# Supplementary Note: Sequential Variants of an Antibody Fv Against a ParE-like Toxin Domain-Containing Protein

Target, ParE-like toxin domain-containing protein (possibly one domain of it): MESRTTHSFRSAFAALPQEIQIRAQRAYHLFREDPGHPSLRFKKVAGLEKLYSVRIGLGYRALGVLEGSTIIWFWIGSHADYDRLI

Starting antibody, heavy and light chains, each numbered sequentially as shown: VH: EVQLVESGGGLVQPGGSLRLSCAASGFDFSDSNFNWVRQAPGKGLEWVSYINSGGTSTYYADSVKGRFTISRDNAKNSLYLQMNSLRAEDTAVYYCARMGGLVIRLFSKKVRDYWGQGTLVTVSS VL: DIVMTQSPLSLPVTPGEPASISCRSSQSLLDFLGENELDWYLQKPGQSPQLLIYLESRRASGVPDRFSGSGSGTDFTLKISRVEAEDVGVYYCMQGLRNYTFGQGTRLEIK

The two are predicted to dock like this:
């Protein structure tokens, strides 16, 4: 599975606390090796089309759209910020 | 079947208080954001307040800030609006509404809002 | 604050004819994904508002294809290709970018 990021994702990432940036980078490396790893909780968001989430930890997550065999990460943020998007 | 049912409206004197309730059923209340929207008799729609699914973010129209408080009880599938220091200009039908956020709107197969029937609040001497 | 201005405020139409309602925002409604946070609602007589169009041009579930939305910059348009008797009511545009703001409403009536 290929993985790409949008400009909006990279902007949101750059605004995160440094500890969360480090954890997100570790999650990204783990995802490239094993997207099924239990700590990622990579899964399709129920009831929504092509939308996937992954757990960053410390109350943070990322959202991606699966297009063919490529996941395009477009958002990363806190759980509270995620609540505003639903 | 999705339902939102407002209650608690009535006649109140200026300076009084009233608490509105909105009971929800037929969908996952705890994963939904909610709004109160009001409509004065013969007038247009006015947004009043917003609360996110976790209850951690709230916003208010300038006309009600400091007087109204939105809250929710996810265990009871209920939304509330505490209205204090009521004024004549607060006279309106008050609707609760679930207006899906950007993610719901972009990635749901079927997009629609849910609105209650409204409850009338009259502020008069 | 974002101001939403509708025109016309009253729109008498003959059944079967097209109708067009304009909405102008005081500033851009583009969100971080490049979507315009502009919705259209219909309030039929004695009913609660119902969503017609969201994100400028997308039809809500169950909305007939005679309803369409479009926009350019800060100018947005709702079109009804052939007005039917059931379309009577007040139409509101709403911005969702910074809290929510409704336009004044456009009353559509059958002549």
């Amino acid at each position: 599975m290929e993985s790409r990021t949008t400009h909006s994702f990279r902007s949101a990432f750059a605004a995160l606390p440094q500890e969360i940036q480090i954890r997100a980078q570790r999650a990204y490396h783990l995802f490239r090796e094993d997207p099924g790893h239990p700590s990622l909780r990579f899964k399709k968001v129920a009831g929504l089309e092509k939308l996937y989430s992954v757990r960053i930890g410390l109350g943070y997550r990322a959202l991606g759209v699966l297009e063919g065999s490529t996941i395009i990460w477009f958002w990363i943020g806190s759980h509270a910020d995620y609540d505003r998007l639903i | 079947e999705v339902q939102l049912v407002e209650s608690g409206g009535g006649l109140v004197q200026p300076g009084g208080s009233l608490r509105l309730s909105c009971a929800a059923s037929g969908f996952d209340f705890s994963d939904s954001n909610f709004n109160w929207v009001r409509q004065a008799p013969g007038k247009g729609l006015e947004w009043v307040s917003y609360i996110n699914s976790g209850g951690t973010s709230t916003y208010y129209a300038d006309s009600v800030k400091g007087r109204f408080t939105i809250s929710r009880d996810n265990a009871k599938n209920s939304l509330y609006l505490q209205m204090n220091s009521l004024r004549a200009e607060d006279t309106a039908v008050y609707y609760c509404a679930r207006m899906g956020g950007l993610v719901i709107r972009l990635f749901s197969k079927k997009v629609r809002d849910y609105w209650g029937q409204g409850t009338l609040v009259t502020v008069s001497s | 604050d974002i101001v939403m201005t509708q025109s016309p405020l009253s729109l008498p139409v003959t059944p079967g004819e097209p109708a067009s309602i304009s909405c102008r925002s005081s500033q851009s409604l583009l969100d971080f994904l490049g979507e315009n946070e502009l919705d259209w609602y219909l309030q039929k007589p004695g009913q609660s508002p119902q969503l017609l169009i969201y994100l400028e041009s997308r039809r809500a579930s169950g909305v007939p294809d005679r309803f369409s939305g479009s926009g350019s910059g800060t100018d947005f348009t709702l079109k009804i290709s052939r007005v039917e008797a059931e379309d009577v009511g007040v139409y509101y545009c709403m911005q969702g970018l910074r809290n929510y703001t409704f336009g004044q409403g456009t009353r559509l009536e059958i002549k």

All structures and binding outcomes described here were computed from models, not measured, and each should be read as a prediction.

## 1. Heavy-chain Y59P with light-chain L33W

Heavy-chain Tyr59, in CDR-H2, made only slight contact with target Arg84. Light-chain Leu33, in CDR-L1, rested against target Phe74. The binding call for this pair of changes against the target was a predicted loss, and the starting design was retained. The variant had no reliable modelled placement, so its contacts could not be compared. Losing an aromatic ring at 59 and adding bulk at light-chain 33 were both possible causes.

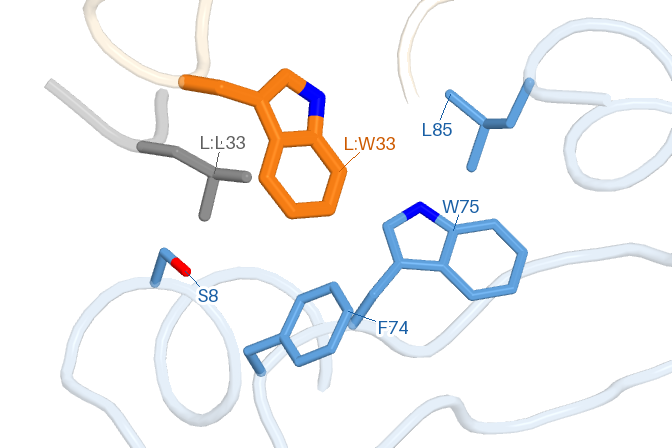
Close-up of light-chain L33W, with the old side chain in gray, the new one in orange, and target Ser8, Phe74, Trp75 and Leu85 in blue. The close-ups each come from a single predicted structure, whose polar contacts are dashed; the text goes by what most predictions agree on, which may be fewer bonds.

## 2. Heavy-chain G100D with G101L

Both glycines sat in CDR-H3. Gly100 lightly approached target Ile86, while Gly101 formed a backbone-to-backbone hydrogen bond with the same residue. Given G100D and G101L, the model expected binding that was greatly diminished, so neither change was kept. No dependable pose was available. The added charge and bulk may have been hard to fit where glycine had no side chain, although the pair could not be separated.

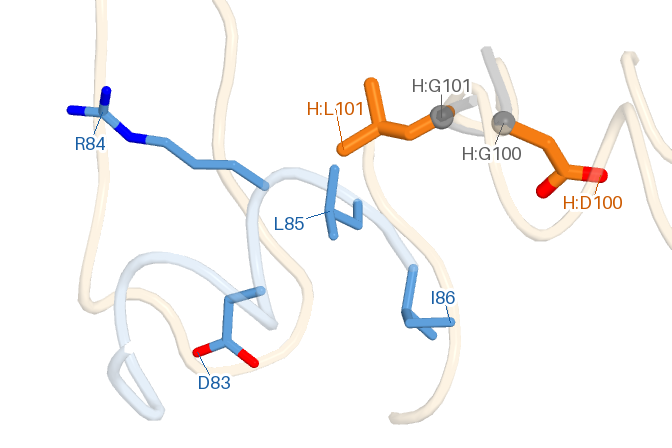
Close-up of heavy-chain G101L and G100D near target Asp83, Arg84, Leu85 and Ile86.

## 3. Heavy-chain G101I with F107Y

Gly101 again contributed its backbone hydrogen bond to target Ile86. Phe107, also in CDR-H3, lay against target Leu48, Leu51, Val65 and Phe74, and its backbone hydrogen-bonded with that of target Glu49. Together, these changes were predicted to lower affinity severely, and the starting design stood. The variant's contacts could not be modelled with confidence. Bulk at 101 and a new hydroxyl in largely nonpolar surroundings at 107 were both plausible problems.

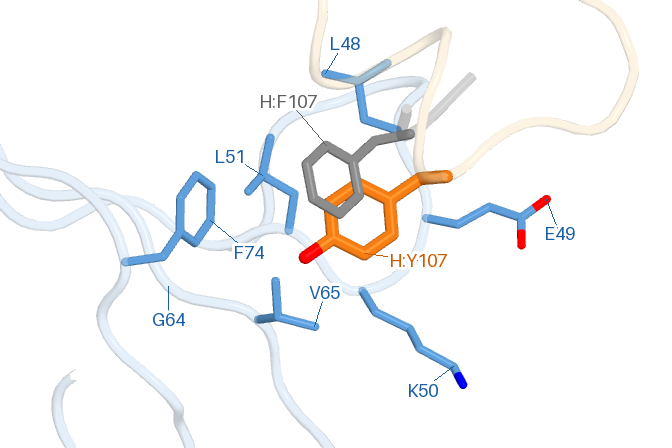
Close-up of heavy-chain F107Y, laid onto the earlier design's pose, with target Leu48, Glu49, Lys50, Leu51, Gly64, Val65 and Phe74.

## 4. Heavy-chain G101S with light-chain R58K

Here the glycine that hydrogen-bonded to target Ile86 became serine. Light-chain Arg58, in CDR-L2, had no steady contact with the target. All told, this variant was predicted to bind the target far more weakly, and it was not carried forward. Without a trustworthy pose, the contacts offered no explanation for the size of the drop.

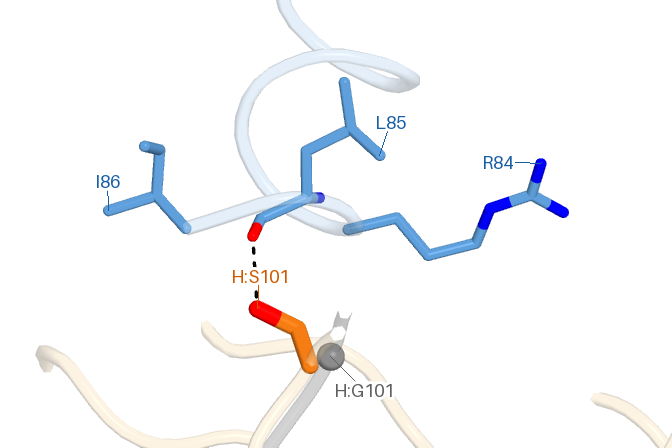
Close-up of heavy-chain G101S beside target Arg84, Leu85 and Ile86.

## 5. Heavy-chain S53W with L102I

Ser53, in CDR-H2, lightly approached target Asp83 and Ile86. Leu102, in CDR-H3, formed a backbone-to-backbone hydrogen bond with target Leu85. The model suggested that the two changes strongly hindered recognition of the target, and the starting design remained in place. The new contacts were not resolved. Tryptophan is much larger than serine and may have crowded the site, but the contribution of L102I was unknown.

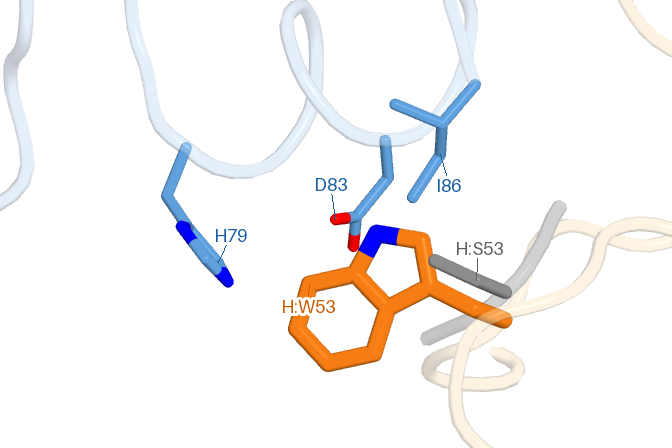
Close-up of heavy-chain S53W, laid onto the earlier design's pose, with target His79, Asp83 and Ile86.

## 6. Heavy-chain D31Y with N52S

Asp31, in CDR-H1, only grazed target Ile86, while Asn52, in CDR-H2, lay against target Asp83. The binding call for the pair was a predicted gain, and both changes entered the best design so far. Tyr31 hydrogen-bonded to target Tyr82 and rested on Ile86. Ser52 kept its contact with Asp83, and the unchanged heavy-chain Ser57 now met target Arg84. The larger aromatic side chain at 31 probably offered more contact surface than aspartate, though the two changes were not tested apart.

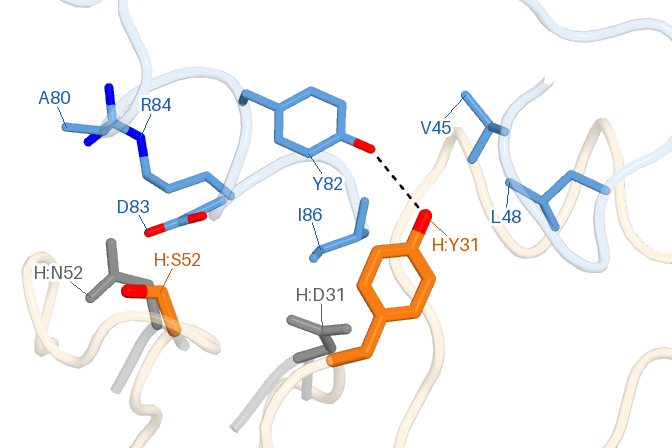
Close-up of heavy-chain D31Y and N52S with target Val45, Leu48, Ala80, Tyr82, Asp83, Arg84 and Ile86.

## 7. Heavy-chain G54S with F107Y

Gly54, in CDR-H2, hydrogen-bonded to target Asp83 through its backbone. Phe107 still occupied its largely nonpolar site on the target and bonded to the backbone of Glu49. Given these changes, the model expected binding that was greatly diminished, and the best design so far was unchanged. Ser54 still hydrogen-bonded to Asp83, but Tyr107 lost its contact with Leu48 and its bond to Glu49. Heavy-chain Tyr31 and Ser57 also lost contacts. The extra hydroxyl at 107 may have suited its nonpolar neighbors poorly.

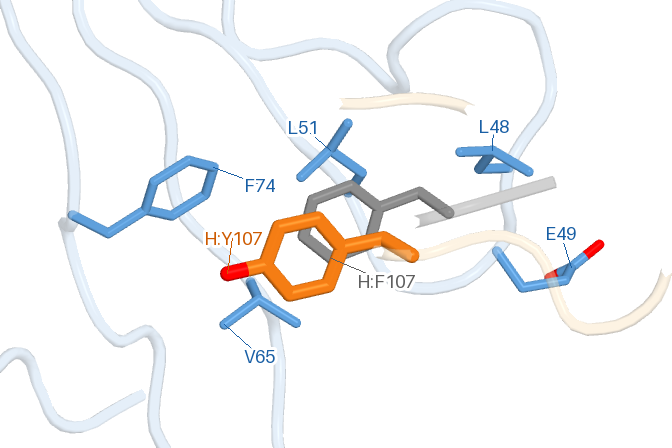
Close-up of heavy-chain F107Y with target Leu48, Glu49, Leu51, Val65 and Phe74.

## 8. Heavy-chain T56S with S57T

Both residues sat in CDR-H2. Thr56 lightly approached target Ala80 and Asp83, while Ser57 hydrogen-bonded to target Arg84 and lay against it. This pair was predicted to lower affinity, and it was set aside. Ser56 kept much the same light contacts. Thr57 stayed against Arg84 without the hydrogen bond, and heavy-chain Gly54 lost its backbone bond to Asp83. Fewer polar contacts may account for the loss.

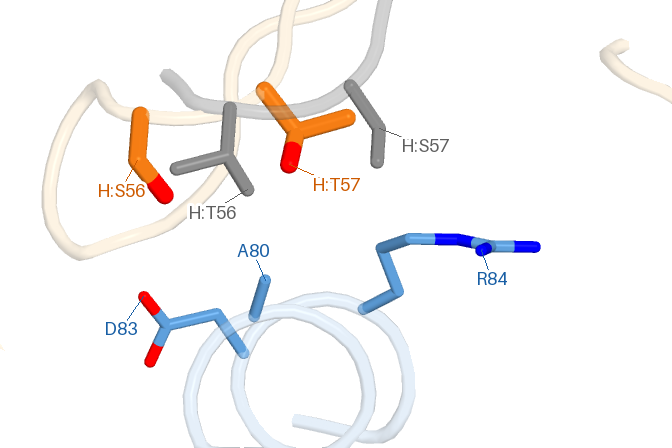
Close-up of heavy-chain S57T and T56S with target Ala80, Asp83 and Arg84.

## 9. Heavy-chain V103M with I104R

In CDR-H3, Val103 touched target Leu85 and shared a backbone hydrogen bond with it, while Ile104 lay against target Leu48 and Ile86. All told, the variant was predicted to bind the target more strongly, and it became the best design so far. Met103 kept the backbone bond and reached target Leu51, Leu63, Phe74, Leu85 and Ile86. Arg104 kept Leu48 but not Ile86. Thr56 gained a hydrogen bond to Asp83, whereas Gly101 lost its bond to Ile86. Methionine's longer nonpolar side chain probably helped, although I104R was not isolated.

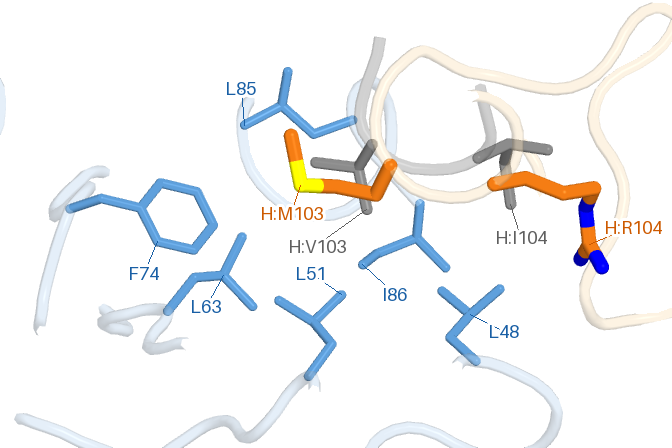
Close-up of heavy-chain V103M and I104R with target Leu48, Leu51, Leu63, Phe74, Leu85 and Ile86.

## 10. Heavy-chain Y50F with F107L

Tyr50, in CDR-H2, lay against target Arg84. Phe107 contacted target Leu51, Val65 and Phe74 and bonded to the Glu49 backbone. The model suggested that these changes strongly hindered recognition of the target, and they were not retained. Phe50 made only slight contact with Asp83. Leu107 met Leu48 and Leu51 but lost Val65, Phe74 and the Glu49 bond. New contacts from heavy-chain Ser57 and light-chain Phe32 did not offset this. Loss of the aromatic ring at 107 was one likely factor.

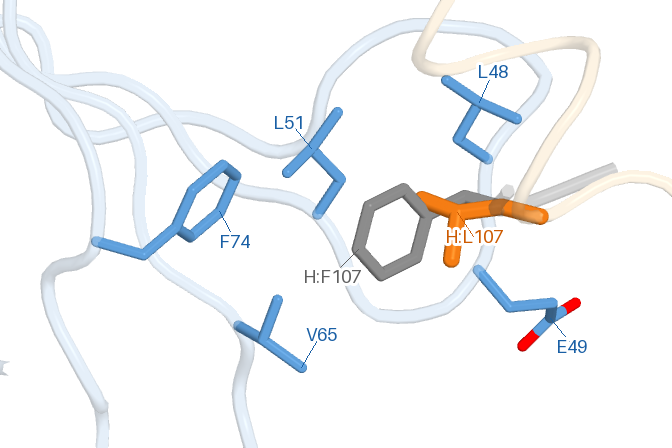
Close-up of heavy-chain F107L with target Leu48, Glu49, Leu51, Val65 and Phe74.

## 11. Heavy-chain F107L with light-chain R98G

The same Phe107 was replaced, this time alongside light-chain Arg98, a CDR-L3 residue with no steady target contact. The binding call was a large predicted loss, and the best design so far held. Leu107 again lost Val65, Phe74 and the Glu49 bond, while Gly98 only skimmed target Arg84. As before, heavy-chain Met103 lost Leu63 and Lys109 lost Glu49. The shared pattern pointed toward the missing aromatic ring at 107, without proving it.

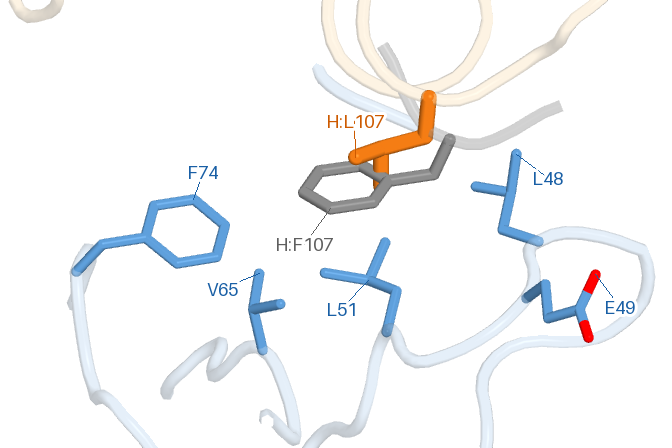
Close-up of heavy-chain F107L, from the variant with light-chain R98G, near target Leu48, Glu49, Leu51, Val65 and Phe74.

## 12. Heavy-chain S52N with T56S

Ser52 rested against target Asp83, and Thr56 hydrogen-bonded to the same residue. Given S52N and T56S, the model expected binding that was diminished, so the previous residues stayed. Asn52 still met Asp83, but Ser56 only lightly approached Ala80. The lost polar contact with Asp83 may have mattered.

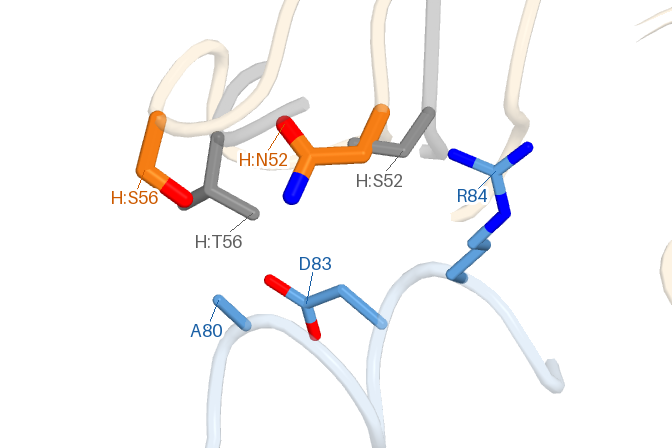
Close-up of heavy-chain S52N and T56S with target Ala80, Asp83 and Arg84.

## 13. Heavy-chain T56K with light-chain F32Y

Thr56 supplied the hydrogen bond to target Asp83. Light-chain Phe32, in CDR-L1, lay against target Trp75 and Leu85. Together, these changes were predicted to lower affinity severely, and both were dropped. No reliable pose emerged. Lysine's positive charge might have been expected to suit Asp83, so the cause remained unexplained.

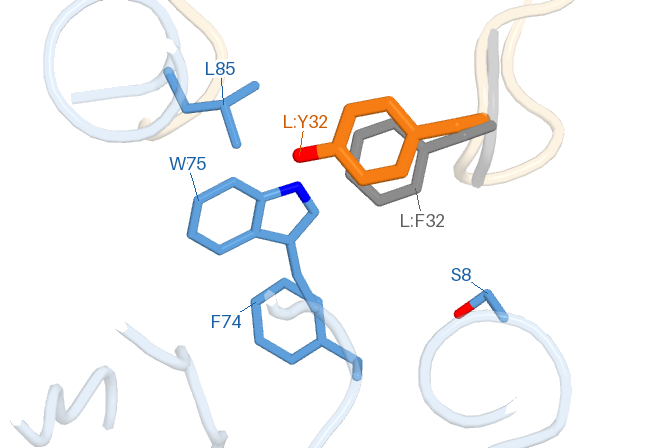
Close-up of light-chain F32Y, laid onto the earlier design's pose, with target Ser8, Phe74, Trp75 and Leu85.

## 14. Heavy-chain Y31T with S57R

In the best design so far, Tyr31 lay against target Ala46 and Ser57 against target Arg84. All told, this variant was predicted to bind the target no differently, and the existing design was kept. Arg57 formed a salt bridge with target Asp81 and touched Ala80. Thr31 made only slight contact with Ile86, and Thr56 lost its hydrogen bond to Asp83. The new charge pairing may have been balanced by those losses.

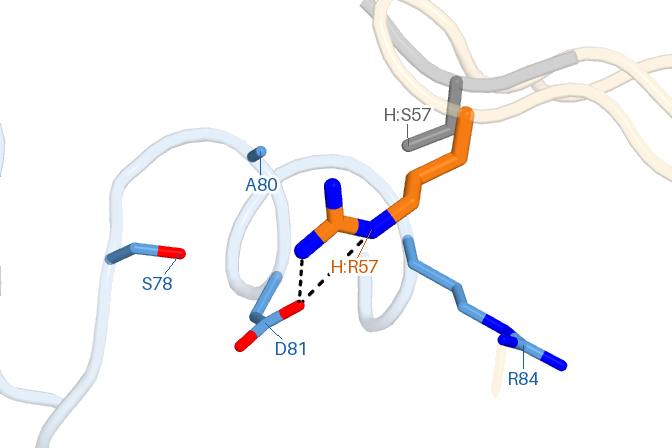
Close-up of heavy-chain S57R with target Ser78, Ala80, Asp81 and Arg84.

## 15. Heavy-chain G54S with T56S and S108L

Gly54 lightly touched target Asp83, Thr56 hydrogen-bonded to it, and Ser108, in CDR-H3, skimmed target Gly47 and Leu48. The model suggested that the three changes hindered recognition of the target, and none was adopted. Ser54 and Ser56 kept their contacts, and Leu108 settled on Leu48. However, Phe107 lost Phe74 and its bond to Glu49, and Lys109 lost Glu49. The bulkier residue at 108 may have disturbed its neighbors.

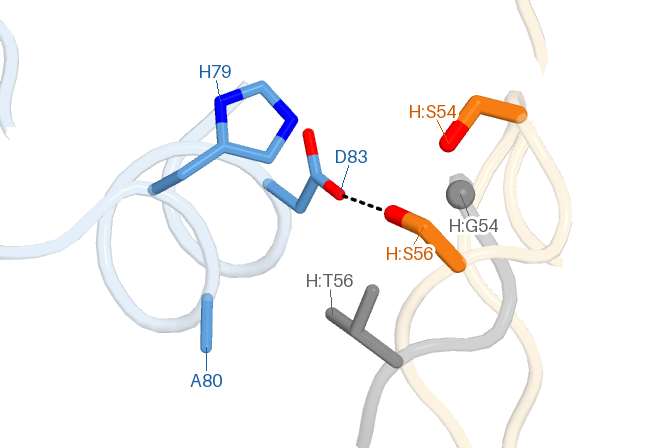
Close-up of heavy-chain T56S and G54S with target His79, Ala80 and Asp83.

## 16. Heavy-chain G101S with L102V

Gly101 now made only slight contacts with target Arg84, Leu85 and Ile86, and Leu102 lay against Leu85. The binding call for these changes was a predicted loss, and the best design so far was left alone. The Ser101 side chain hydrogen-bonded to the backbone of Leu85 and Ile86, but Val102 only lightly met Leu85. Valine's smaller side chain may have cost more than the serine gained.

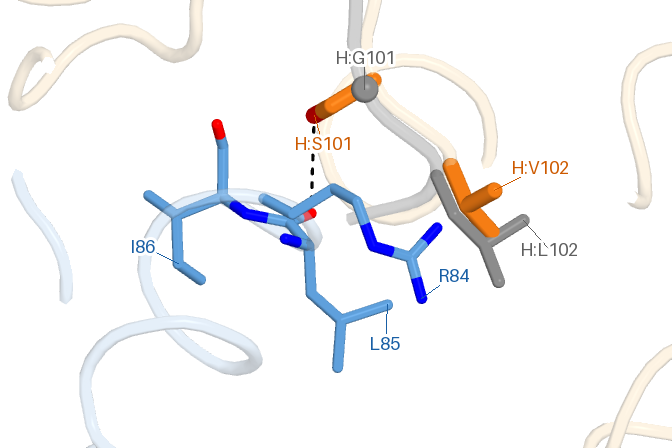
Close-up of heavy-chain G101S and L102V with target Arg84, Leu85 and Ile86.

## 17. Heavy-chain S57T and G101S with light-chain D31N

Ser57 lay against target Arg84, Gly101 made slight contacts with Arg84, Leu85 and Ile86, and light-chain Asp31, in CDR-L1, had no steady target contact. Given the three changes, the model expected binding that was improved, and all were carried forward. Ser101 hydrogen-bonded to the backbone of Leu85 and Ile86, and heavy-chain Arg104 did likewise with Ala46. Thr57 only grazed Ala80, and Asn31 remained without steady contact. The small polar side chain at 101 probably contributed, but the changes were not separated.

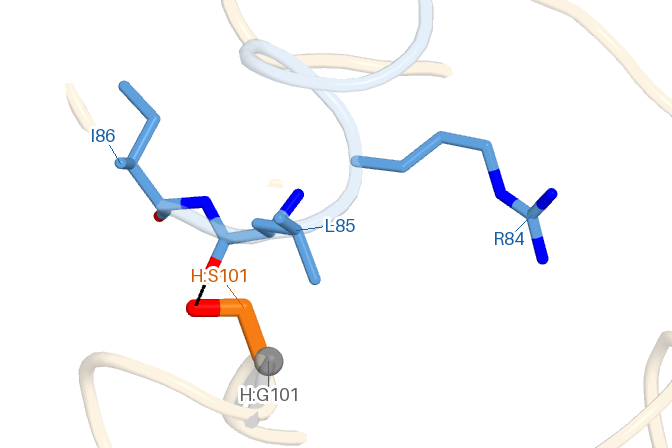
Close-up of heavy-chain G101S, from the variant with S57T and light-chain D31N, near target Arg84, Leu85 and Ile86.

## Overall best design

The last variant was the overall best, with predicted binding far stronger than that of the starting antibody.

Final heavy and light chains: VH: EVQLVESGGGLVQPGGSLRLSCAASGFDFSYSNFNWVRQAPGKGLEWVSYISSGGTTTYYADSVKGRFTISRDNAKNSLYLQMNSLRAEDTAVYYCARMGSLMRRLFSKKVRDYWGQGTLVTVSS VL: DIVMTQSPLSLPVTPGEPASISCRSSQSLLNFLGENELDWYLQKPGQSPQLLIYLESRRASGVPDRFSGSGSGTDFTLKISRVEAEDVGVYYCMQGLRNYTFGQGTRLEIK

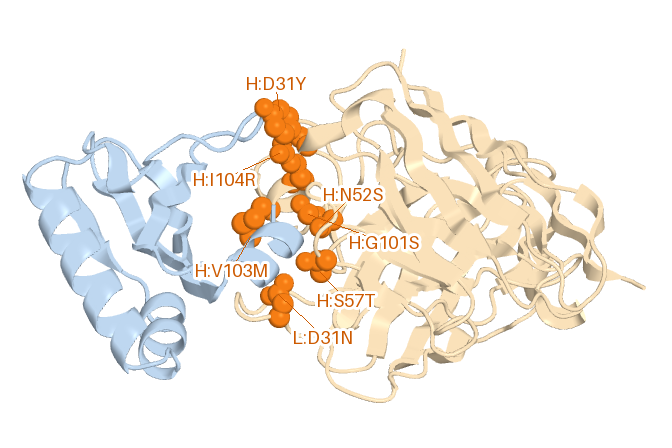
The whole final complex, with the target in pale blue, the antibody in pale orange, and side chains that differ from the start as orange spheres.

## What this target favored in a binder

The predictions favored a mostly nonpolar CDR-H3 set against target Leu48, Leu51, Leu63, Val65, Phe74, Leu85 and Ile86. Phenylalanine was the preferred residue at heavy-chain 107: every variant with tyrosine or leucine there fell sharply, though always with another change present. Leucine at 102 was also favored, since variants carrying isoleucine or valine were weaker. Methionine at 103 offered broad nonpolar contact, and arginine at 104 accompanied that gain.

At 101, a small residue was favored. Variants with leucine or isoleucine did far worse, while serine appeared in two losses and one gain, so its benefit depended on context.

CDR-H2 faced target Asp83 and Arg84, where polar and aromatic contacts were useful. Threonine at 56 was the safest choice, because every variant with serine or lysine there was weaker, again alongside other changes. Position 57 was more tolerant: threonine appeared in both a loss and a gain, and arginine in a neutral result. Tyrosine at 31, in CDR-H1, was compatible with the best design but not proven essential.

On the light chain, the predictions favored keeping Phe32 against Trp75 and Leu85, and Leu33 near Phe74. The main things to avoid were bulk at heavy-chain 53 or 101 and loss of the aromatic, nonpolar character at 107.